User: The target is a YCII-related domain-containing protein from Pseudomonadota.

Target sequence: MFIISITYKVDLSLVEQHLEAHRTYLDKYYSNGIFVISGATKPRTGGTIIARASRRVIIEAIVKEDPFYKAGIADYSIVEFVPSKARVGLETLLEG

Starting nanobody, numbered sequentially along the chain: EVQLVESGGGLVQAGGSLRLSCVASGINIKAHDLAWYRQPPGNERDWVATIYSTGTAYADSVKGRFTVSRDNAKNTLYLQMNSLEPEDTATYYCWDNFYDIWGQGTLVTVSS

Folding the sequences together gives this model.
């Protein structure tokens, strides 16, 4: 699994101009099962996406499709981790 | 200037109804997740309802009695409160997730 960290490089008012397109992009990857959960950071300096894919290169390509990436308004980091434990009711997150 | 302003609070008898409004200015709420919270006197702020692009969610204590909605053309979030109980007495706040900002609140008092 992957942690995608988004850090805004511009004020929130400029990020907002791309927010609708960004949410449509998220919906695409939720519908195909790649994105698991996402949200804004506190404080609102960026966002976090938890994703499932077989290879890192898939996630790297998906990140480049983000309207925030295309507009050059955010920096991205990707951390891969192997899930080994989950809360009761979330055990499907362990399934490879 | 980004601002949220709640209105529609007041004194109502138990079993009555109120509709709260939250008017946003300086932002376009269309793509935002928005929520209602309430703070009973002397207590912490409690989540009431959230509206997403894909649906709504409610606290168990209000499910079936309260309805959250929005009018994107008026840039306004609503909370329809039916079958009000004295335990619903609180200051009600709207919250915008994207900016992490709160309104100043509107007081709802439900008398027995």
């Amino acid at each position: 699994m992957f942690i995608i960290s988004i850090t805004y490089k511009v004020d929130l008012s400029l990020v907002e101009q791309h927010l609708e397109a960004h949410r449509t992009y998220l919906d695409k990857y939720y519908s195909n099962g790649i994105f698991v959960i996402s949200g804004a950071t506190k404080p609102r300096t960026g966002g976090t996406i938890i994703a499932r894919a077989s290879r890192r290169v898939i996630i790297e390509a998906i990140v480049k499709e983000d309207p925030f990436y295309k507009a050059g308004i955010a920096d991205y980091s990707i951390v891969e981790f192997v899930p080994s434990k989950a809360r009761v009711g979330l055990e499907t997150l362990l399934e490879g | 200037e980004v601002q949220l302003v709640e209105s529609g609070g007041g004194l109502v008898q138990a079993g009555g109804s109120l509709r709260l409004s939250c008017v946003a200015s300086g932002i376009n709420i269309k793509a935002h997740d928005l929520a209602w919270y309430r703070q009973p006197p002397g207590n912490e702020r409690d989540w009431v309802a959230t509206i997403y692009s894909t649906g709504t969610a409610y606290a168990d204590s209000v499910k079936g009695r309260f309805t959250v909605s929005r009018d994107n053309a008026k840039n306004t979030l609503y909370l329809q409160m039916n079958s009000l109980e004295p335990e619903d007495t609180a200051t009600y706040y709207c919250w915008d997730n994207f900016y992490d900002i709160w309104g100043q609140g509107t007081l709802v008092t439900v008398s027995s």

Model: All structures and binding effects here are computed, not measured.

User: The binder's Phe98, in CDR3, rests against the target's Leu12, Val15, Glu16 and Leu19. Does F98Y improve recognition of the target?

Model: No, predicted recognition is far worse than for the starting design, and no reliable bound arrangement emerges. Tyrosine adds only a hydroxyl, which this largely hydrophobic helical patch probably cannot accommodate or supply with a hydrogen-bond partner.

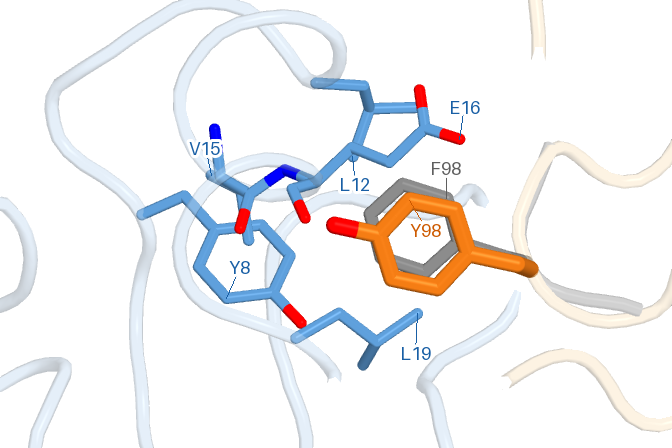
F98Y overlaid on the earlier pose near Leu12, Val15, Glu16 and Leu19, with the old side chain gray, the new one orange and target residues blue. In every panel, a dashed line is a polar contact in that particular model; the description keeps to bonds found in a majority of the models.

User: Also in CDR3, Asp100 lies against Arg44 in a target loop and forms a salt bridge with it. Is D100T worth making?

Model: Probably not; binding is predicted to fall steeply. The variant cannot be placed on the target with confidence. Threonine is neutral, so the likely cost is the lost charge pairing with Arg44.

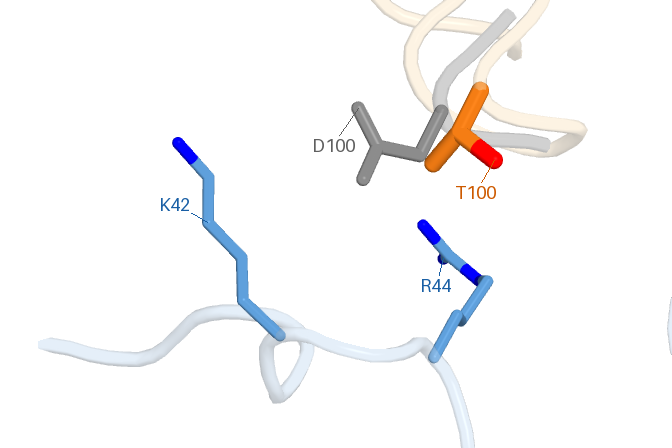
D100T with the target's Lys42 and Arg44.

User: The binder's Tyr99 contacts the target's Leu12 and Glu16, hydrogen-bonding to the latter. State how Y99D alters the interaction.

Model: The predicted interaction is greatly diminished, leaving no trustworthy pose. Aspartate removes the ring that covers Leu12 and brings negative charge toward Glu16, and both plausibly hurt.

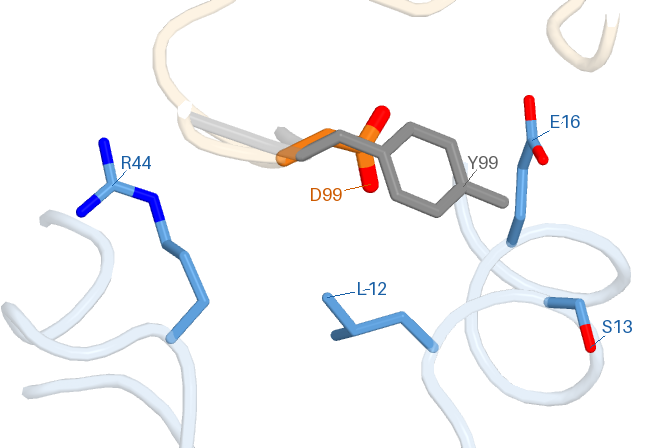
Y99D overlaid on the earlier pose, with the target's Leu12, Ser13, Glu16 and Arg44.

User: Ile27, in CDR1, only grazes the target's Glu16. What happens to affinity when I27F is introduced?

Model: Predicted affinity rises, and this variant becomes the best design so far. Phe27 also just grazes Glu16, so its target contacts do not explain the gain. Its hydrophobic side chain may help settle the CDR1 loop.

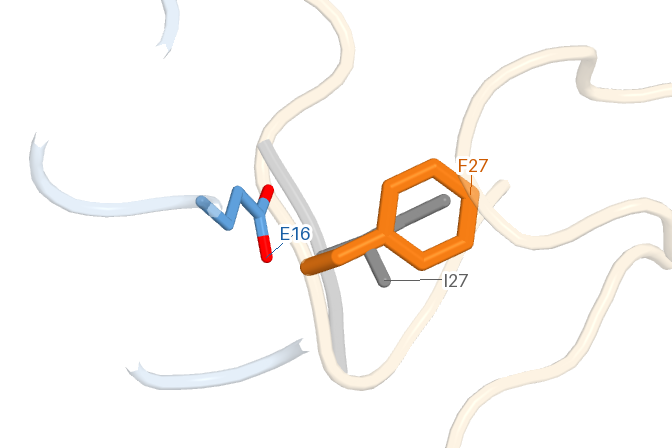
I27F with the target's Glu16.

User: With Phe27 carried forward, Tyr99 still covers the target's Leu12 and hydrogen-bonds to Glu16. Say what Y99V does to the interaction.

Model: It is predicted to loosen it severely, and the binder's placement becomes uncertain. Valine is hydrophobic and uncharged, so repulsion cannot be the whole story at this position. Tyrosine's reach, ring and hydrogen bond, which neither valine nor aspartate reproduces, probably matter.

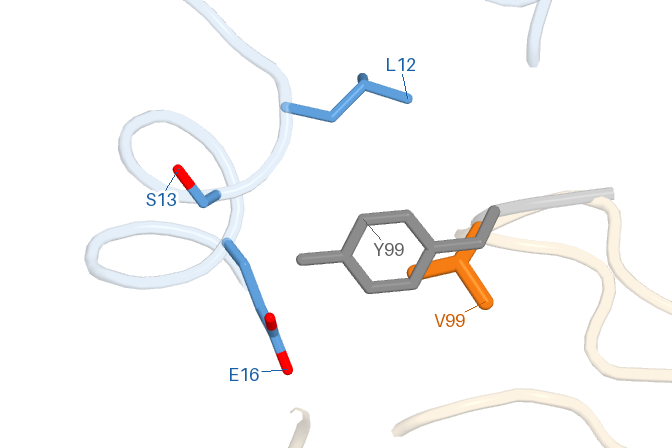
Y99V overlaid on the earlier pose, with the target's Leu12, Ser13 and Glu16.

User: His32, in CDR1, hydrogen-bonds to the target's Glu16 and sits against Glu16 and Leu19. Does H32Y improve recognition?

Model: No, predicted recognition worsens sharply, with no dependable model of the complex. Tyrosine is longer than histidine, so it may crowd the helix and put its hydrogen-bond donor in the wrong place for Glu16.

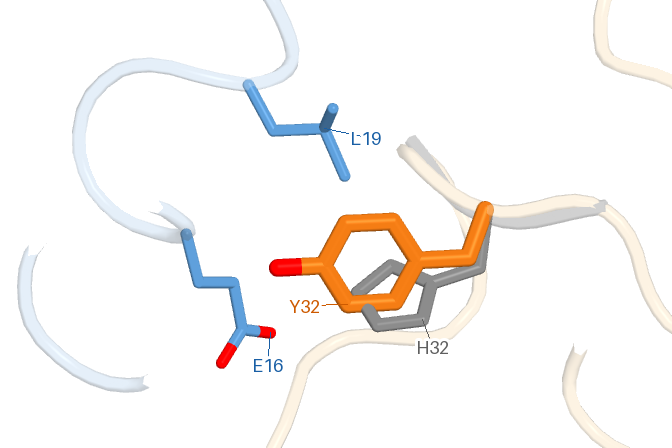
H32Y overlaid on the earlier pose, with the target's Glu16 and Leu19.

User: I'm thinking about D100Q, at the aspartate that pairs with the target's Arg44. Worth it?

Model: Probably not; a large loss of binding is predicted, and no convincing pose remains. Glutamine can accept hydrogen bonds but, like threonine, has no charge. Together the two variants suggest that polarity alone is not enough opposite Arg44.

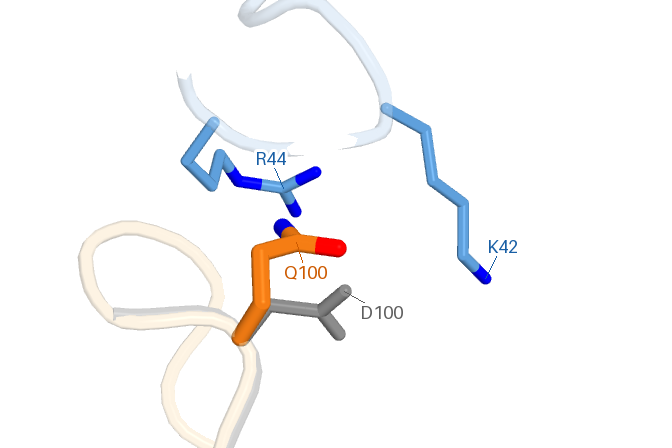
D100Q overlaid on the earlier pose, with the target's Lys42 and Arg44.

User: Ser53, in CDR2, makes only glancing contact with the target's Arg23. How does S53G alter the interaction?

Model: It leaves the predicted interaction essentially unaltered, so the best design so far keeps its serine. Gly53 brushes Arg23 just as lightly, suggesting that the side chain here contributes little.

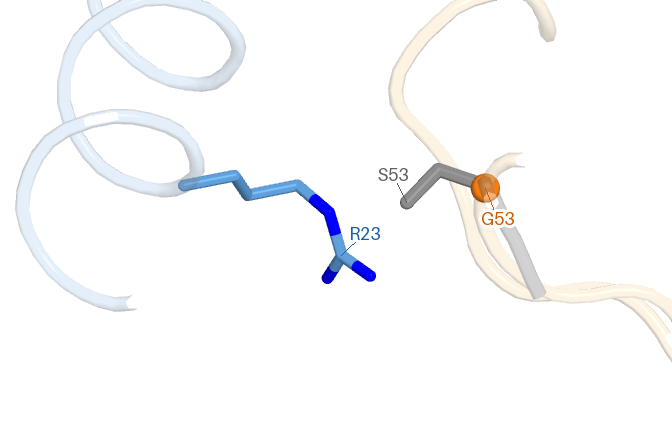
S53G with the target's Arg23.

User: Back to Phe98, which lies on the target's Leu12, Val15, Glu16 and Leu19. What happens to affinity with F98T?

Model: Predicted affinity falls a long way, and the binder has no well-defined position. Small, polar threonine probably leaves the hydrophobic patch uncovered. Taken with the tyrosine result, this points to a site that needs both nonpolar character and a close fit.

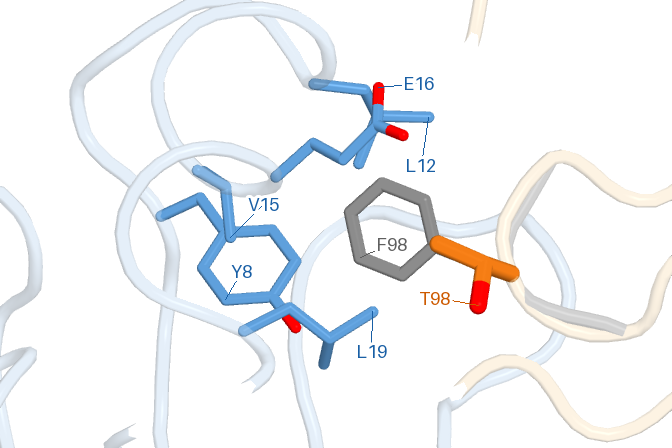
F98T overlaid on the earlier pose, with the target's Tyr8, Leu12, Val15, Glu16 and Leu19.

User: Asn97, in CDR3, hydrogen-bonds to the target's Arg44 through both backbone and side chain. Say what N97Q does.

Model: It loosens the predicted interaction considerably. Gln97 hydrogen-bonds to the target's Arg23 instead. The binder's Phe98 picks up contact and a backbone hydrogen bond with Arg44, but Asp100 loses its contact and salt bridge there. One extra methylene appears to rearrange the network around Arg44, and the new bonds do not seem to compensate.

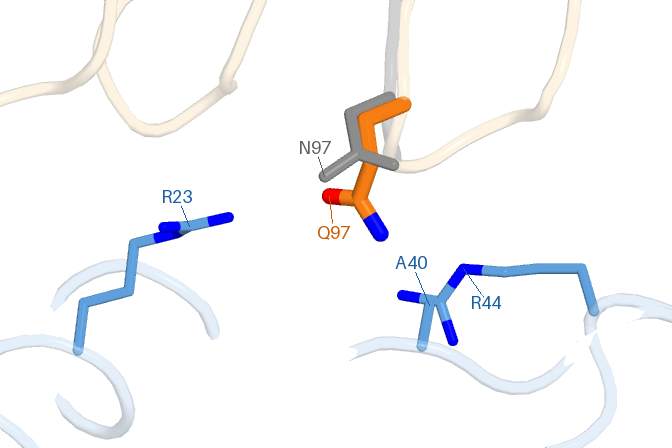
N97Q with the target's Arg23, Ala40 and Arg44.

User: At that same asparagine, with its hydrogen bonds to Arg44, does N97D improve recognition?

Model: No, predicted recognition worsens, though less than with glutamine. Asp97 keeps the backbone hydrogen bond and forms a salt bridge with Arg44, so the contacts alone do not explain the loss. Perhaps a second carboxylate near the binder's Asp100 is costly, or asparagine's amide helps shape the loop.

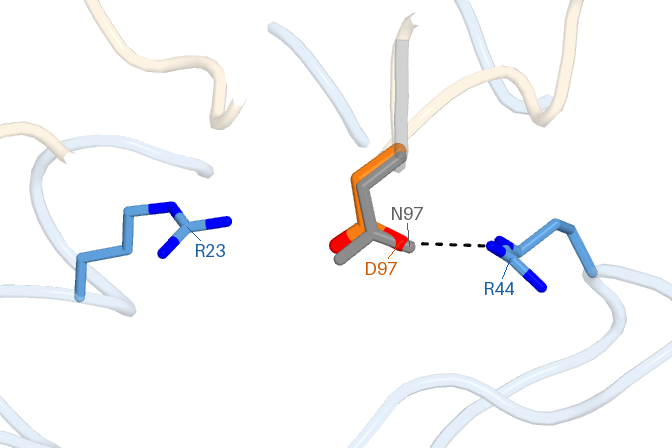
N97D with the target's Arg23 and Arg44.

User: The binder's Phe27 has only marginal contact with the target's Glu16. Is F27G worth making?

Model: Probably not; binding is predicted to drop sharply, and no credible pose is found. So little target contact cannot account for that. More likely, the side chain supports CDR1, and glycine leaves the loop too flexible to present its binding residues.

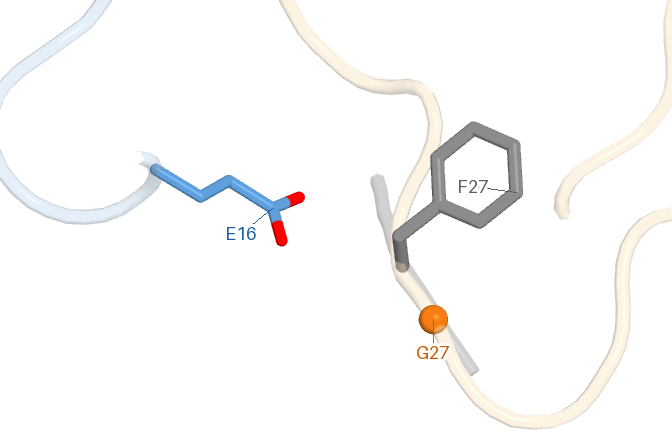
F27G with the target's Glu16.

User: State how N97G, at the asparagine hydrogen-bonded to the target's Arg44, alters the interaction.

Model: The predicted interaction is much diminished. Gly97 scarcely reaches Arg44, Asp100 loses its salt bridge, and His32 no longer nestles against the target's Glu16. The binder's Phe98 gains a backbone hydrogen bond to Arg44, and Lys30 settles against the target's Glu20, apparently without making up the difference. Both large losses at position 97 break the Asp100 salt bridge, so a side chain of asparagine's size probably helps organize it.

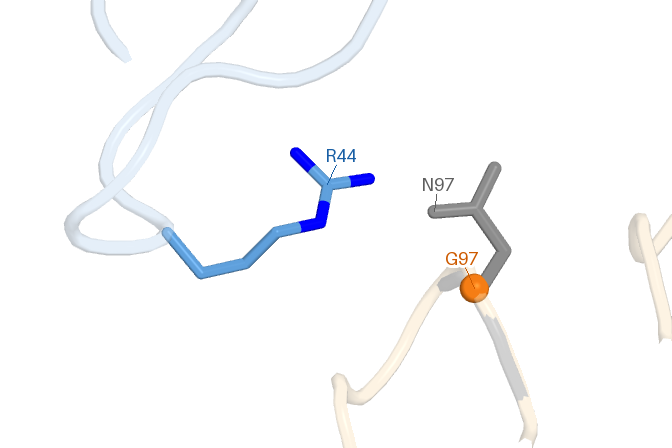
N97G with the target's Arg44.

User: What happens to affinity when F27L replaces the phenylalanine that skims the target's Glu16?

Model: Predicted affinity rises, making this the best design so far. Leu27 still only skims Glu16, but the binder's Lys30 now lies against the target's Glu20, in addition to their salt bridge. That contact also appears with N97G, so it is no guarantee of a gain. Leucine may simply support CDR1 better than isoleucine or phenylalanine does.

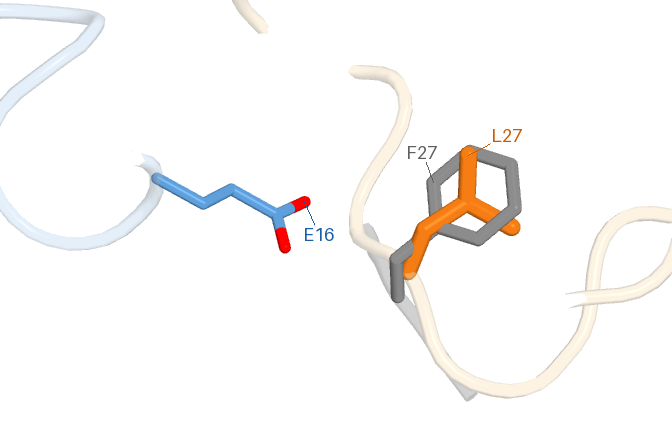
F27L with the target's Glu16.

User: With Leu27 in place, Ala31 in CDR1 sits against the target's Leu19 and Glu20, and its backbone hydrogen-bonds to Arg23. Say what A31D does.

Model: It is predicted to loosen the interaction drastically, leaving the binding mode unresolved. Although Arg23 is nearby, aspartate probably forces a larger, charged group into a snug space beside nonpolar Leu19 and acidic Glu20.

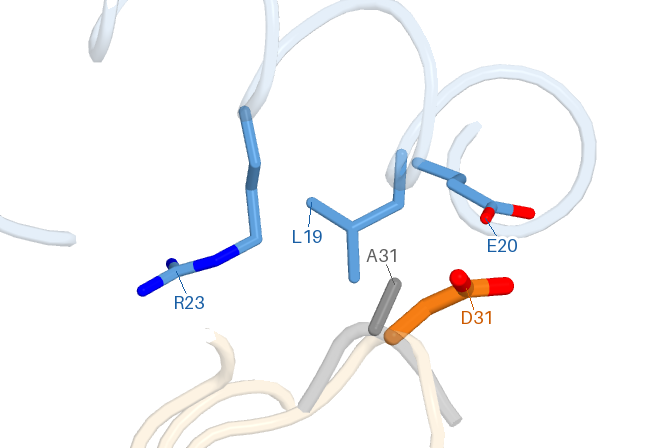
A31D overlaid on the earlier pose, with the target's Leu19, Glu20 and Arg23.

User: His32 still hydrogen-bonds to the target's Glu16 and touches Leu19. Does H32Y improve recognition in the Leu27 background?

Model: No, predicted recognition is again far worse, without a reliable pose. The same result with either Phe27 or Leu27 suggests that the problem is tyrosine's own fit against the helix.

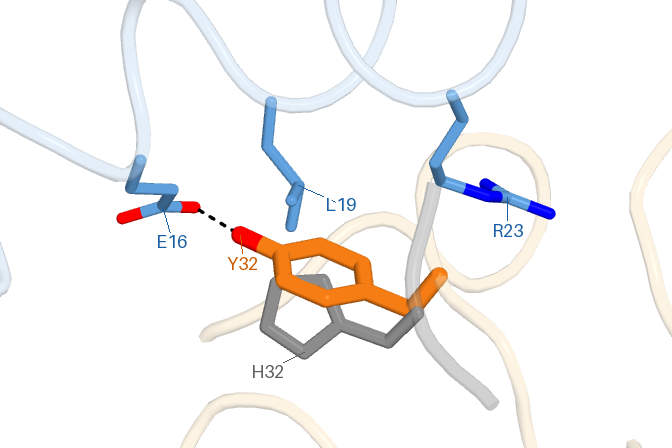
H32Y with the target's Glu16, Leu19 and Arg23.

User: Tyr99 likewise keeps its contact with the target's Leu12 and its hydrogen bond to Glu16. Is Y99D worth making in this background?

Model: Probably not; predicted binding falls steeply, and the complex again cannot be modelled with confidence. Leu27 does not appear to offset the loss of tyrosine's ring and hydrogen bond.

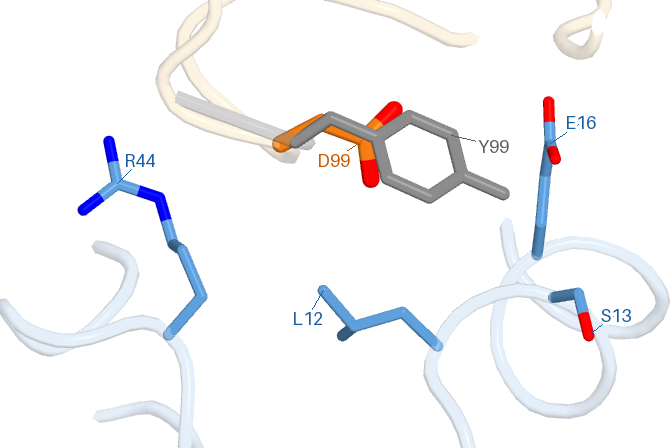
Y99D overlaid on the earlier pose, with the target's Leu12, Ser13, Glu16 and Arg44.

User: Which design comes out best overall?

Model: The one that differs from the start only by I27L, reached through I27F and then F27L. It is predicted to bind better than the starting design, although confidence in its modelled interface is only moderate.

Final sequence: EVQLVESGGGLVQAGGSLRLSCVASGLNIKAHDLAWYRQPPGNERDWVATIYSTGTAYADSVKGRFTVSRDNAKNTLYLQMNSLEPEDTATYYCWDNFYDIWGQGTLVTVSS

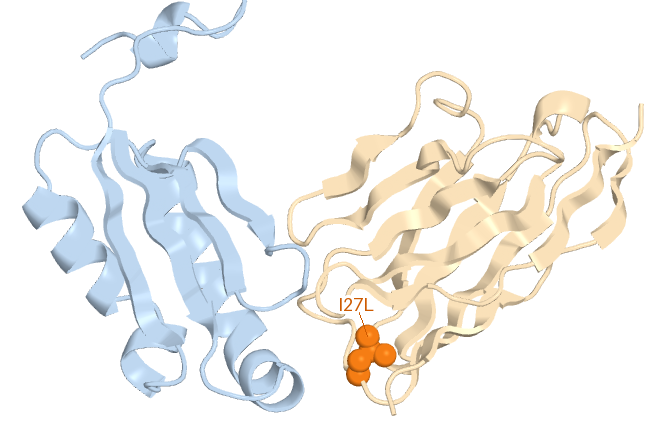
The whole final complex, with the target pale blue, the binder pale orange and the changed side chain, Leu27, as orange spheres.

User: What does this target want from a binder?

Model: The predictions favor a binder that covers the helical face from Leu12 to Arg23 while holding Arg44 in the target's loop.

Against the helix, they favor nonpolar phenylalanine at binder position 98, over Leu12, Val15 and Leu19, with Tyr99 and compact His32 hydrogen-bonding to Glu16. Small Ala31 suits the space beside Leu19 and Glu20. The binder's Lys30 and Asp33 form salt bridges with Glu20 and Arg23 respectively, and its Asn28 backbone hydrogen-bonds to Glu16, though no variant tests those three positions.

Opposite Arg44, they favor negatively charged Asp100 alongside neutral Asn97. Position 27 hardly meets the target but prefers a sizeable hydrophobic side chain, with leucine the best of those tried. Position 53 takes serine or glycine about equally.

The predictions argue against aspartate at 31 or 99, tyrosine at 32 or 98, smaller side chains at 98 or 99, glycine at 27, and loss of the charge at 100. They also disfavor lengthening, removing or charging the side chain at 97, even when that adds a salt bridge.